Q: What are the target and the starting design?

A: The target is beta-phosphoglucomutase from Chlamydiia: MNFLQCDAIFFDFDGLLVNTEHLHFEAYRQMMLQNDASFPWDFPTFASVAHKSSTGLRKMITAHAPKLVEQKGWDTLYNEKKACYQALLKQGCLELMSGAEEILNRVKESKIPHCVVTNSTKEQVELIQEHLPILKQIPLWVTREDYDNPKPAPDGYLKAIELLKASGKMVGFEDALRGIRSLQGAKIDPILICSPDHPQMEEVSHEDFPHFSSFHQMLNSHFL

The starting binder is a nanobody: QVQLVESGGGLVRPGGSLRLSCAASGSISDFNTMGWYRQAPGKQRELVARINSRGYTKYADSVKGRFTISRDNAKNAVYLQMNSLKPEDTAVYYCNALYVFDSVEEYWGQGTQVTVSS

This is the structural model for those sequences.
């Protein structure tokens, strides 16, 4: 498959183009430690919980530290987590994922219409763009506010197709199965970019779509 | 400055044919998508047909089999052959072009009237 012979390309954002899942993990860890609570989870466990539900992290933390959550309240703790996340951004911990810059440059040079479709809000996206200016070169961003139902529903990708007036061969990149389902529902050919260590890879081994450990690995594989 | 100029509109009897043309001028010669929209009085503007630079097309259901879109990339032009015209096709027809590079840039023509009447 030559991905550069597509008519439109659709990118996820968090965990695909940028290391924001790791930054959220570290921000929660710092928030818990500054409140004298342990943080016993490794990144794969954290990521698995975060990928499954919007409330999973809150439930996991509340079960682990019920007195802290009762004493301060979840909203206060979440605001402290957001402050830790902001501090990580200011410290320069935000990075592009392996091969993301090369893919974005190749797609731009080939003049292929492309966009990001993310469950993140416009505010969250703008904050990250300020720290990684290459992201400002992406011609279209479909953020959480632009569509009704979040991934795994196809709504965001359907909105992106409409805004790009896309037709022909369409390819989408995702780091999570819920995003793959969103692409499939929009009839976009999916490609998974995900570390082989991620727990979802057990389920992926039974699937029929292409997957790679990184954009860098994909670029070296002659898949293009 | 990009400018889209439509031509080929007019008055035609039911069952007749018209060919709309739209030529783009200015700094952009490699539009990703070109197409035709229409707006009848009291109605919202609707897609009629669009075509990308590789020739993939999309048609409104109401015009399938009667209208054919084509484009000439070298002339930076898009055409709409309209056959078997019906009174319901009466509308202002607008050329549209989309350029996607650093941002999504959408351009519209001034419109050309198509009237299908006995």
């Amino acid at each position: 498959m030559n991905f550069l012979q597509c008519d439109a390309i659709f990118f996820d954002f968090d965990g695909l183009l940028v290391n924001t899942e790791h930054l959220h993990f570290e921000a929660y860890r710092q928030m818990m430690l500054q409140n004298d609570a342990s943080f016993p989870w490794d990144f794969p466990t954290f990521a698995s919980v975060a990928h499954k539900s919007s409330t999973g992290l809150r439930k996991m933390i509340t079960a682990h530290a019920p007195k802290l959550v009762e004493q301060k309240g979840w909203d206060t703790l979440y605001n402290e987590k957001k402050a830790c996340y902001q501090a990580l951004l200011k410290q320069g911990c935000l990075e592009l994922m392996s091969g993301a810059e090369e893919i974005l440059n190749r797609v731009k040079e080939s003049k292929i219409p492309h966009c990001v479709v993310t469950n993140s809000t416009k505010e969250q996206v703008e904050l990250i763009q300020e720290h990684l200016p290459i992201l400002k070169q992406i011609p279209l961003w479909v953020t959480r506010e632009d569509y009704d139902n979040p991934k795994p529903a196809p709504d965001g990708y359907l909105k992106a197709i409409e805004l790009l007036k896309a037709s022909g061969k369409m390819v989408g990149f995702e780091d999570a199965l819920r995003g793959i389902r969103s692409l499939q529902g929009a009839k976009i050919d999916p490609i998974l970019i995900c570390s082989p260590d991620h727990p979802q890879m057990e389920e992926v081994s039974h699937e029929d779509f292409p997957h790679f450990s990184s954009f860098h690995q994909m670029l070296n594989s002659h898949f293009l | 400055q990009v400018q889209l100029v439509e031509s080929g509109g007019g008055l035609v009897r039911p069952g007749g044919s018209l060919r709309l043309s739209c030529a783009a001028s200015g700094s952009i010669s490699d539009f990703n998508t070109m197409g035709w929209y229409r707006q009848a009085p009291g109605k919202q503007r609707e897609l009629v047909a669009r075509i990308n630079s590789r020739g993939y097309t999309k048609y409104a259901d109401s015009v399938k089999g009667r209208f054919t879109i084509s484009r000439d990339n070298a002339k930076n032009a898009v055409y709409l052959q309209m056959n078997s015209l019906k009174p319901e096709d009466t509308a202002v027809y607008y050329c549209n072009a989309l350029y996607v590079f650093d941002s999504v840039e959408e351009y519209w023509g001034q419109g050309t009237q198509v009237t299908v009447s006995s």

Residues are numbered sequentially along each chain, not by an antibody scheme. All structures and binding effects here are computed, and none is measured.

Q: How does the nanobody sit?

A: CDR1 meets target Lys111 and Pro113, and CDR2 lies against target Gln5, Asp7 and Gly168. CDR3 reaches target Lys108 and a nonpolar patch including Pro139, Leu140 and Leu164. All three loops and framework Tyr37 surround target Lys165.

Q: What does D30K do in CDR1, where binder Asp30 forms a salt bridge with target Lys111?

A: The design ranks far lower, and no reliable complex emerges. Reversing the charge probably turns attraction to Lys111 into repulsion.

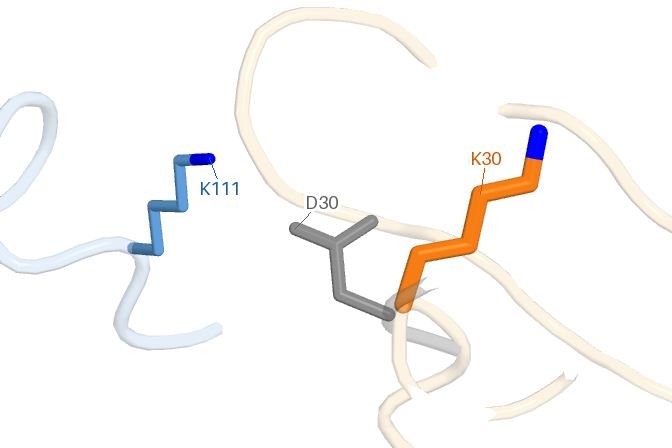
D30K beside target Lys111, with the old side chain gray, the new one orange and target residues blue. The close-ups each come from a single predicted structure, whose polar contacts are dashed; the text counts only contacts that most of the models share.

Q: In CDR3, binder Glu106 makes a salt bridge with target Lys165. What about E106Y?

A: This is expected to hurt badly, and the binder's placement becomes uncertain. Tyrosine is bulkier and has no negative charge to offer the lysine.

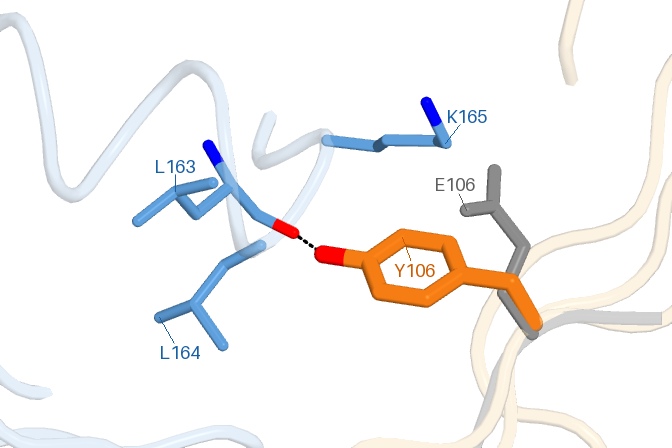
E106Y with target Leu163, Leu164 and Lys165.

Q: And N32Y, where CDR1's Asn32 rests against target Pro113?

A: It is predicted to be strongly deleterious. Aromatic rings often stack well against proline, but the model settles on no convincing arrangement, so there may be too little room here.

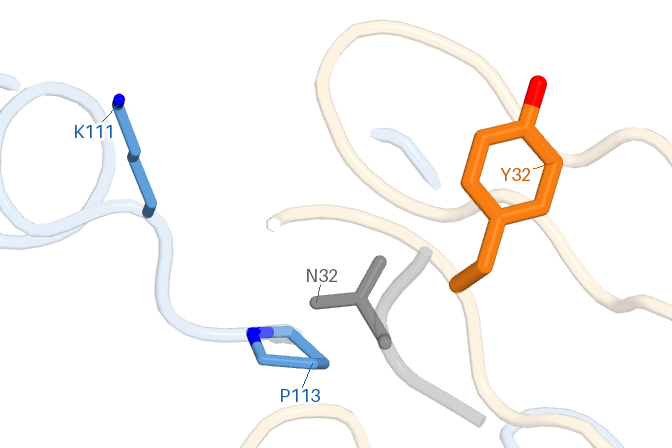
N32Y with target Lys111 and Pro113.

Q: CDR2's Tyr56 lies against target Asp7 and Gly168. How does Y56R fare?

A: It ranks lower. Arginine keeps those contacts and adds a salt bridge to Asp7, which apparently does not make up for losing the flat ring.

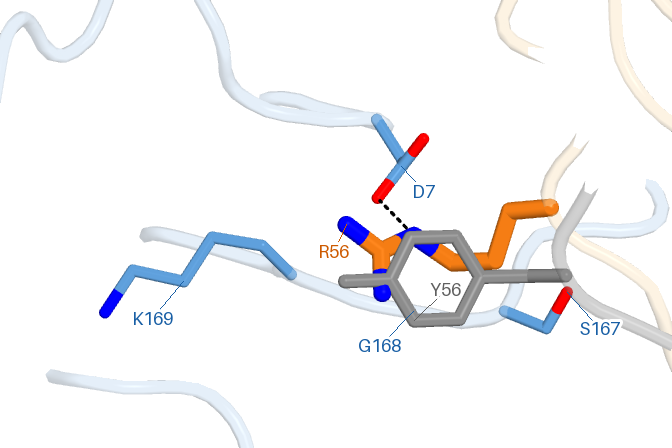
Y56R with target Asp7, Ser167, Gly168 and Lys169.

Q: What about D102N, at the CDR3 aspartate that forms a salt bridge with target Lys108?

A: It is computed to be favorable, and the design becomes the parent sequence for further substitutions. Asparagine holds Lys108 through a hydrogen bond instead. The contacts do not explain the gain, though a neutral amide may be cheaper to strip of water.

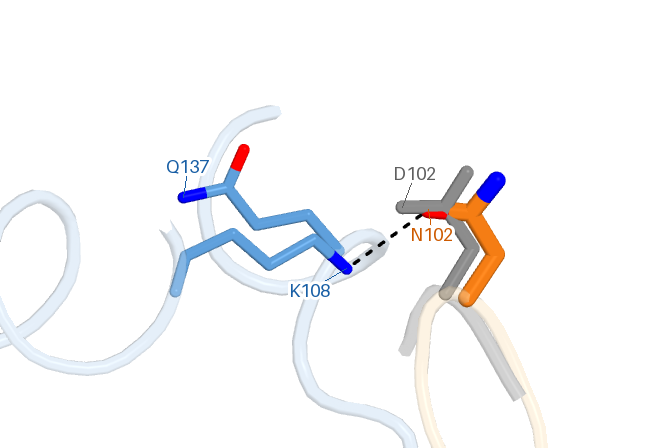
D102N with target Lys108 and Gln137.

Q: Binder Arg50 touches target Lys165, Arg54 has a salt bridge to target Asp7, and Leu98 contacts target Leu164 and Lys165. What does R50G/R54V/L98R do?

A: The combination is expected to reduce affinity sharply, and it yields no dependable pose. It removes a side chain, gives up a salt bridge and puts positive charge beside Lys165. Any of these could be responsible.

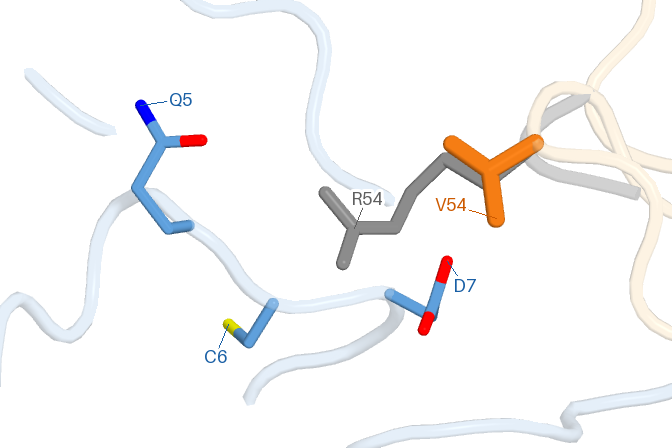
R54V, laid onto the parent's pose, with target Gln5, Cys6 and Asp7.

Q: CDR1's Thr33 sits against target Lys165. What happens with T33L?

A: The design ranks far below the parent, with no trustworthy placement. Leucine is longer than threonine and may crowd the space around the lysine.

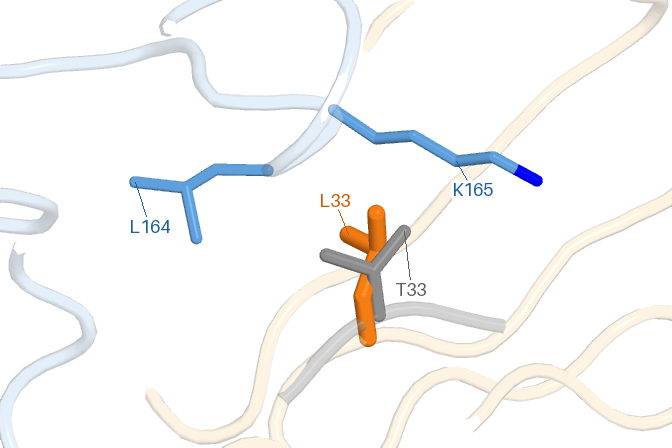
T33L with target Leu164 and Lys165.

Q: Binder Arg50 touches target Lys165, and Asn96 hydrogen-bonds to it. Binder Phe101 lies against target Lys108, with a backbone hydrogen bond to it. What about R50N/N96L/F101W?

A: Together they are predicted to be beneficial, and all are carried forward. Asn50 only grazes Lys165, while Leu96 and binder Tyr37 now press against it. Trp101 keeps the phenylalanine's contacts. A more nonpolar, less positive setting may suit Lys165, but no single substitution can be credited.

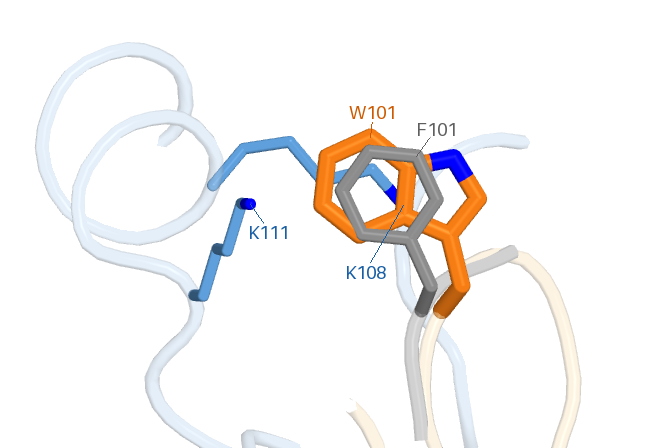
F101W with target Lys108 and Lys111.

Q: Binder Glu106 still pairs with target Lys165. How does E106V compare?

A: It is computed to be highly unfavorable, and the docking is again uncertain. Since small valine does poorly just as large tyrosine does, the missing charge is a likelier cause than bulk.

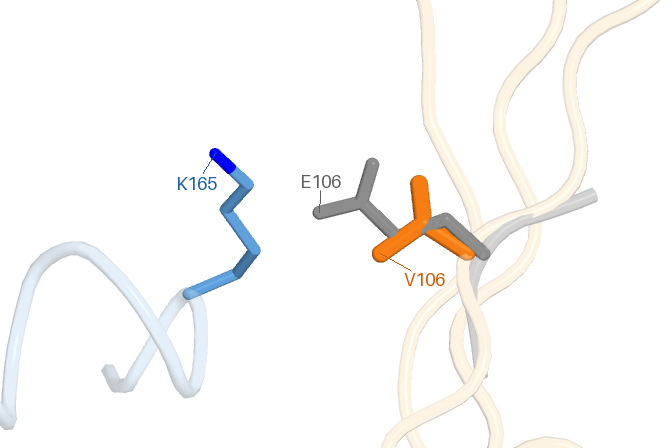
E106V beside target Lys165.

Q: In this parent, binder Thr33 hydrogen-bonds to the backbone of target Lys165. What does T33V do?

A: It is expected to help, and it joins the parent sequence. Valine trades the hydrogen bond for nonpolar contact with Lys165. It has nearly threonine's shape, so it plausibly fits where leucine, on an earlier parent, does not.

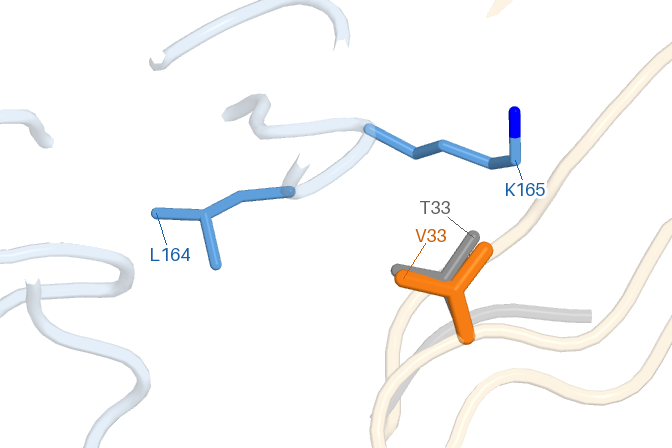
T33V with target Leu164 and Lys165.

Q: What about Y56H, with binder Tyr56 still against target Asp7 and Gly168?

A: The prediction is roughly neutral, so tyrosine stays. Histidine leaves Asp7, keeps Gly168 and hydrogen-bonds to target Ser167. Binder Arg54 gains contact with target Cys6 but loses its hydrogen bond to target Gln5's backbone. These exchanges seem to cancel.

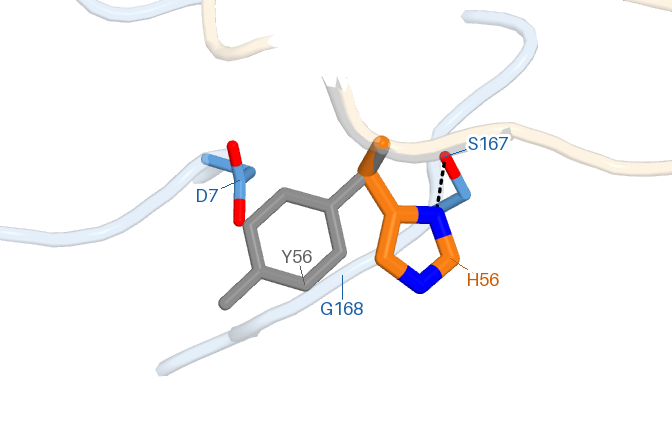
Y56H with target Asp7, Ser167 and Gly168.

Q: And Y56R on the current parent, replacing that same tyrosine?

A: Once more it ranks lower. Arg56 forms a salt bridge with target Asp7 and touches target Gly168, but binder Arg54 loses its snug fit against Asp7. The arginines may compete for one carboxylate, and the results at this position suggest that a ring suits it better.

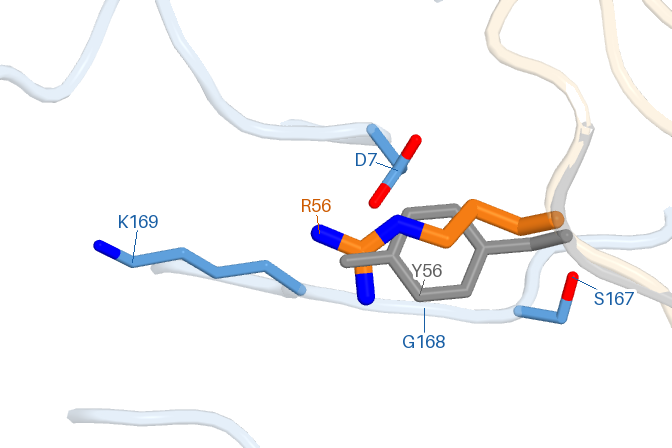
Y56R with target Asp7, Ser167, Gly168 and Lys169.

Q: CDR3's Leu96 leans on target Lys165. What is the effect of L96A?

A: A large loss of affinity is predicted. Alanine keeps no consistent contact with the target. Elsewhere, binder Tyr56 leaves target Asp7, while binder Arg54 and Val104 pick up target Cys6 and Pro139, respectively. Leucine's reach toward Lys165 appears to matter, although this does not show what N96L alone contributes.

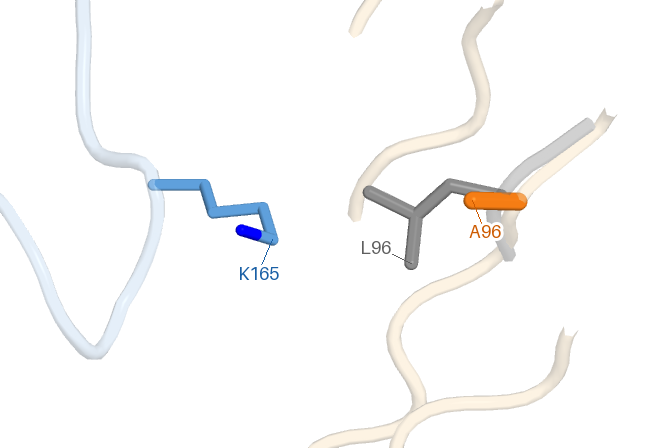
L96A beside target Lys165.

Q: Binder Asp30 retains its salt bridge to target Lys111. How does D30K fare on this parent?

A: Here too it is expected to hurt greatly. Lys30 finds no lasting partner, and binder Trp101 loses its backbone hydrogen bond to target Lys108. Charge repulsion may therefore disturb the neighboring loop as well.

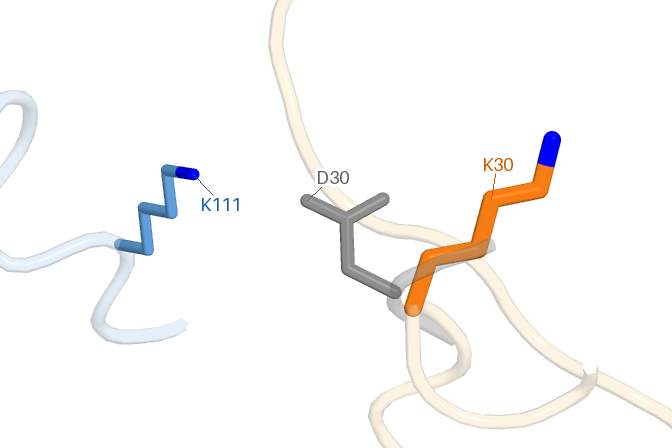
D30K beside target Lys111.

Q: What about E106I, at the binder glutamate paired with target Lys165?

A: The design ranks much lower. Ile106 scarcely reaches the lysine, binder Leu96 loses contact with it, and binder Val100 comes away from target Leu164. With tyrosine, valine and isoleucine all unfavorable, the salt bridge looks like an anchor for CDR3.

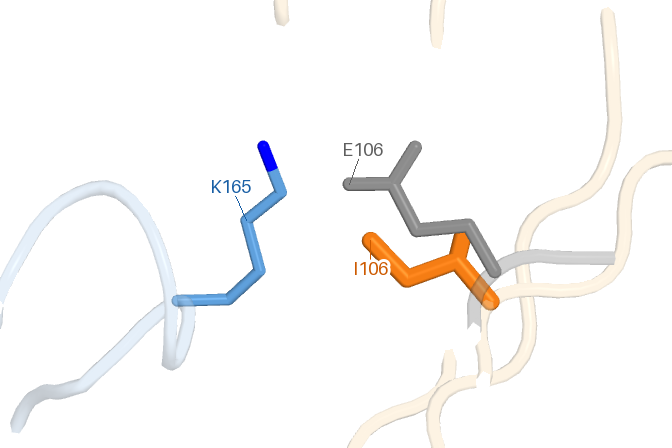
E106I beside target Lys165.

Q: Binder Arg54 lies against target Gln5 and Asp7, hydrogen-bonding to the former's backbone and forming a salt bridge with the latter. What does R54K do?

A: It is predicted to be deleterious. Lysine hydrogen-bonds to the backbone of target Gln5 and Cys6 but loses the salt bridge, and binder Tyr56 also parts from Asp7. Arginine's broad guanidinium group can probably span backbone and carboxylate in a way that a single amino group cannot.

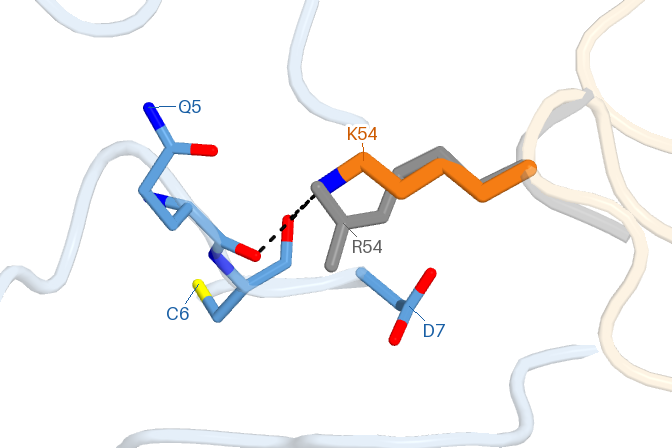
R54K with target Gln5, Cys6 and Asp7.

Q: CDR2's Asn52 hydrogen-bonds to target Asp7. What about N52K?

A: This is computed to be very unfavorable, and no credible complex forms in the model. Although the charge complements Asp7, lysine may be too long for the spot, and it adds positive charge near binder Arg54.

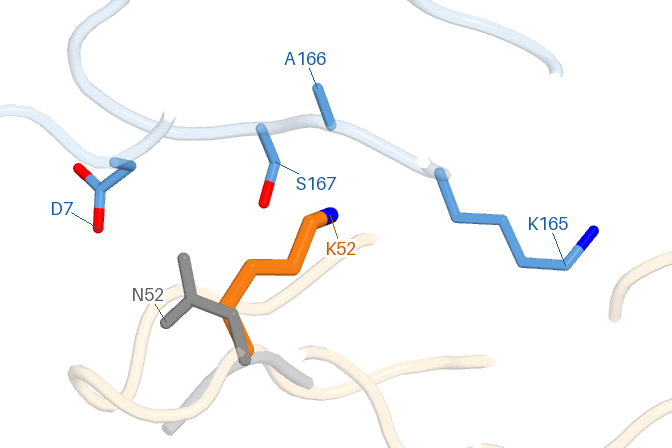
N52K, laid onto the parent's pose, with target Asp7, Lys165, Ala166 and Ser167.

Q: Which design is best overall?

A: The one carrying T33V/R50N/N96L/F101W/D102N, which ranks far higher than the start and has a confidently predicted interface: QVQLVESGGGLVRPGGSLRLSCAASGSISDFNVMGWYRQAPGKQRELVANINSRGYTKYADSVKGRFTISRDNAKNAVYLQMNSLKPEDTAVYYCLALYVWNSVEEYWGQGTQVTVSS

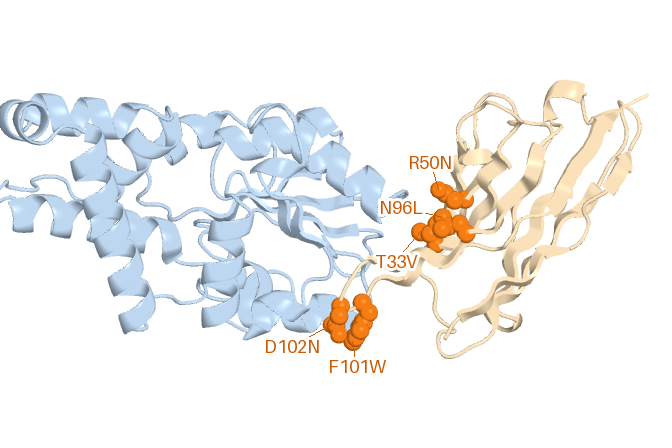
The whole final complex, with the target pale blue, the binder pale orange and side chains that differ from the start as orange spheres.

Q: What does this target want from a binder?

A: The predictions favor enclosing target Lys165 with well-fitted nonpolar side chains, the binder's Val33, Leu96 and Leu98, while Glu106 pairs with its charge and Tyr37 hydrogen-bonds to it. They favor an acid at binder position 30 for target Lys111, whereas neutral Asn102 suits target Lys108, alongside Trp101. Around target Asp7, they favor the binder's Asn52, Arg54 and a tyrosine or histidine ring at 56. Binder Val100 and Val104 cover the nonpolar patch, though neither is varied.

The predictions argue against removing the acid at binder position 106 or reversing the charge at 30, placing bulky residues at 32 or 33, shrinking Leu96 to alanine, swapping Arg54 for lysine, and adding positive charge at 52 or 56.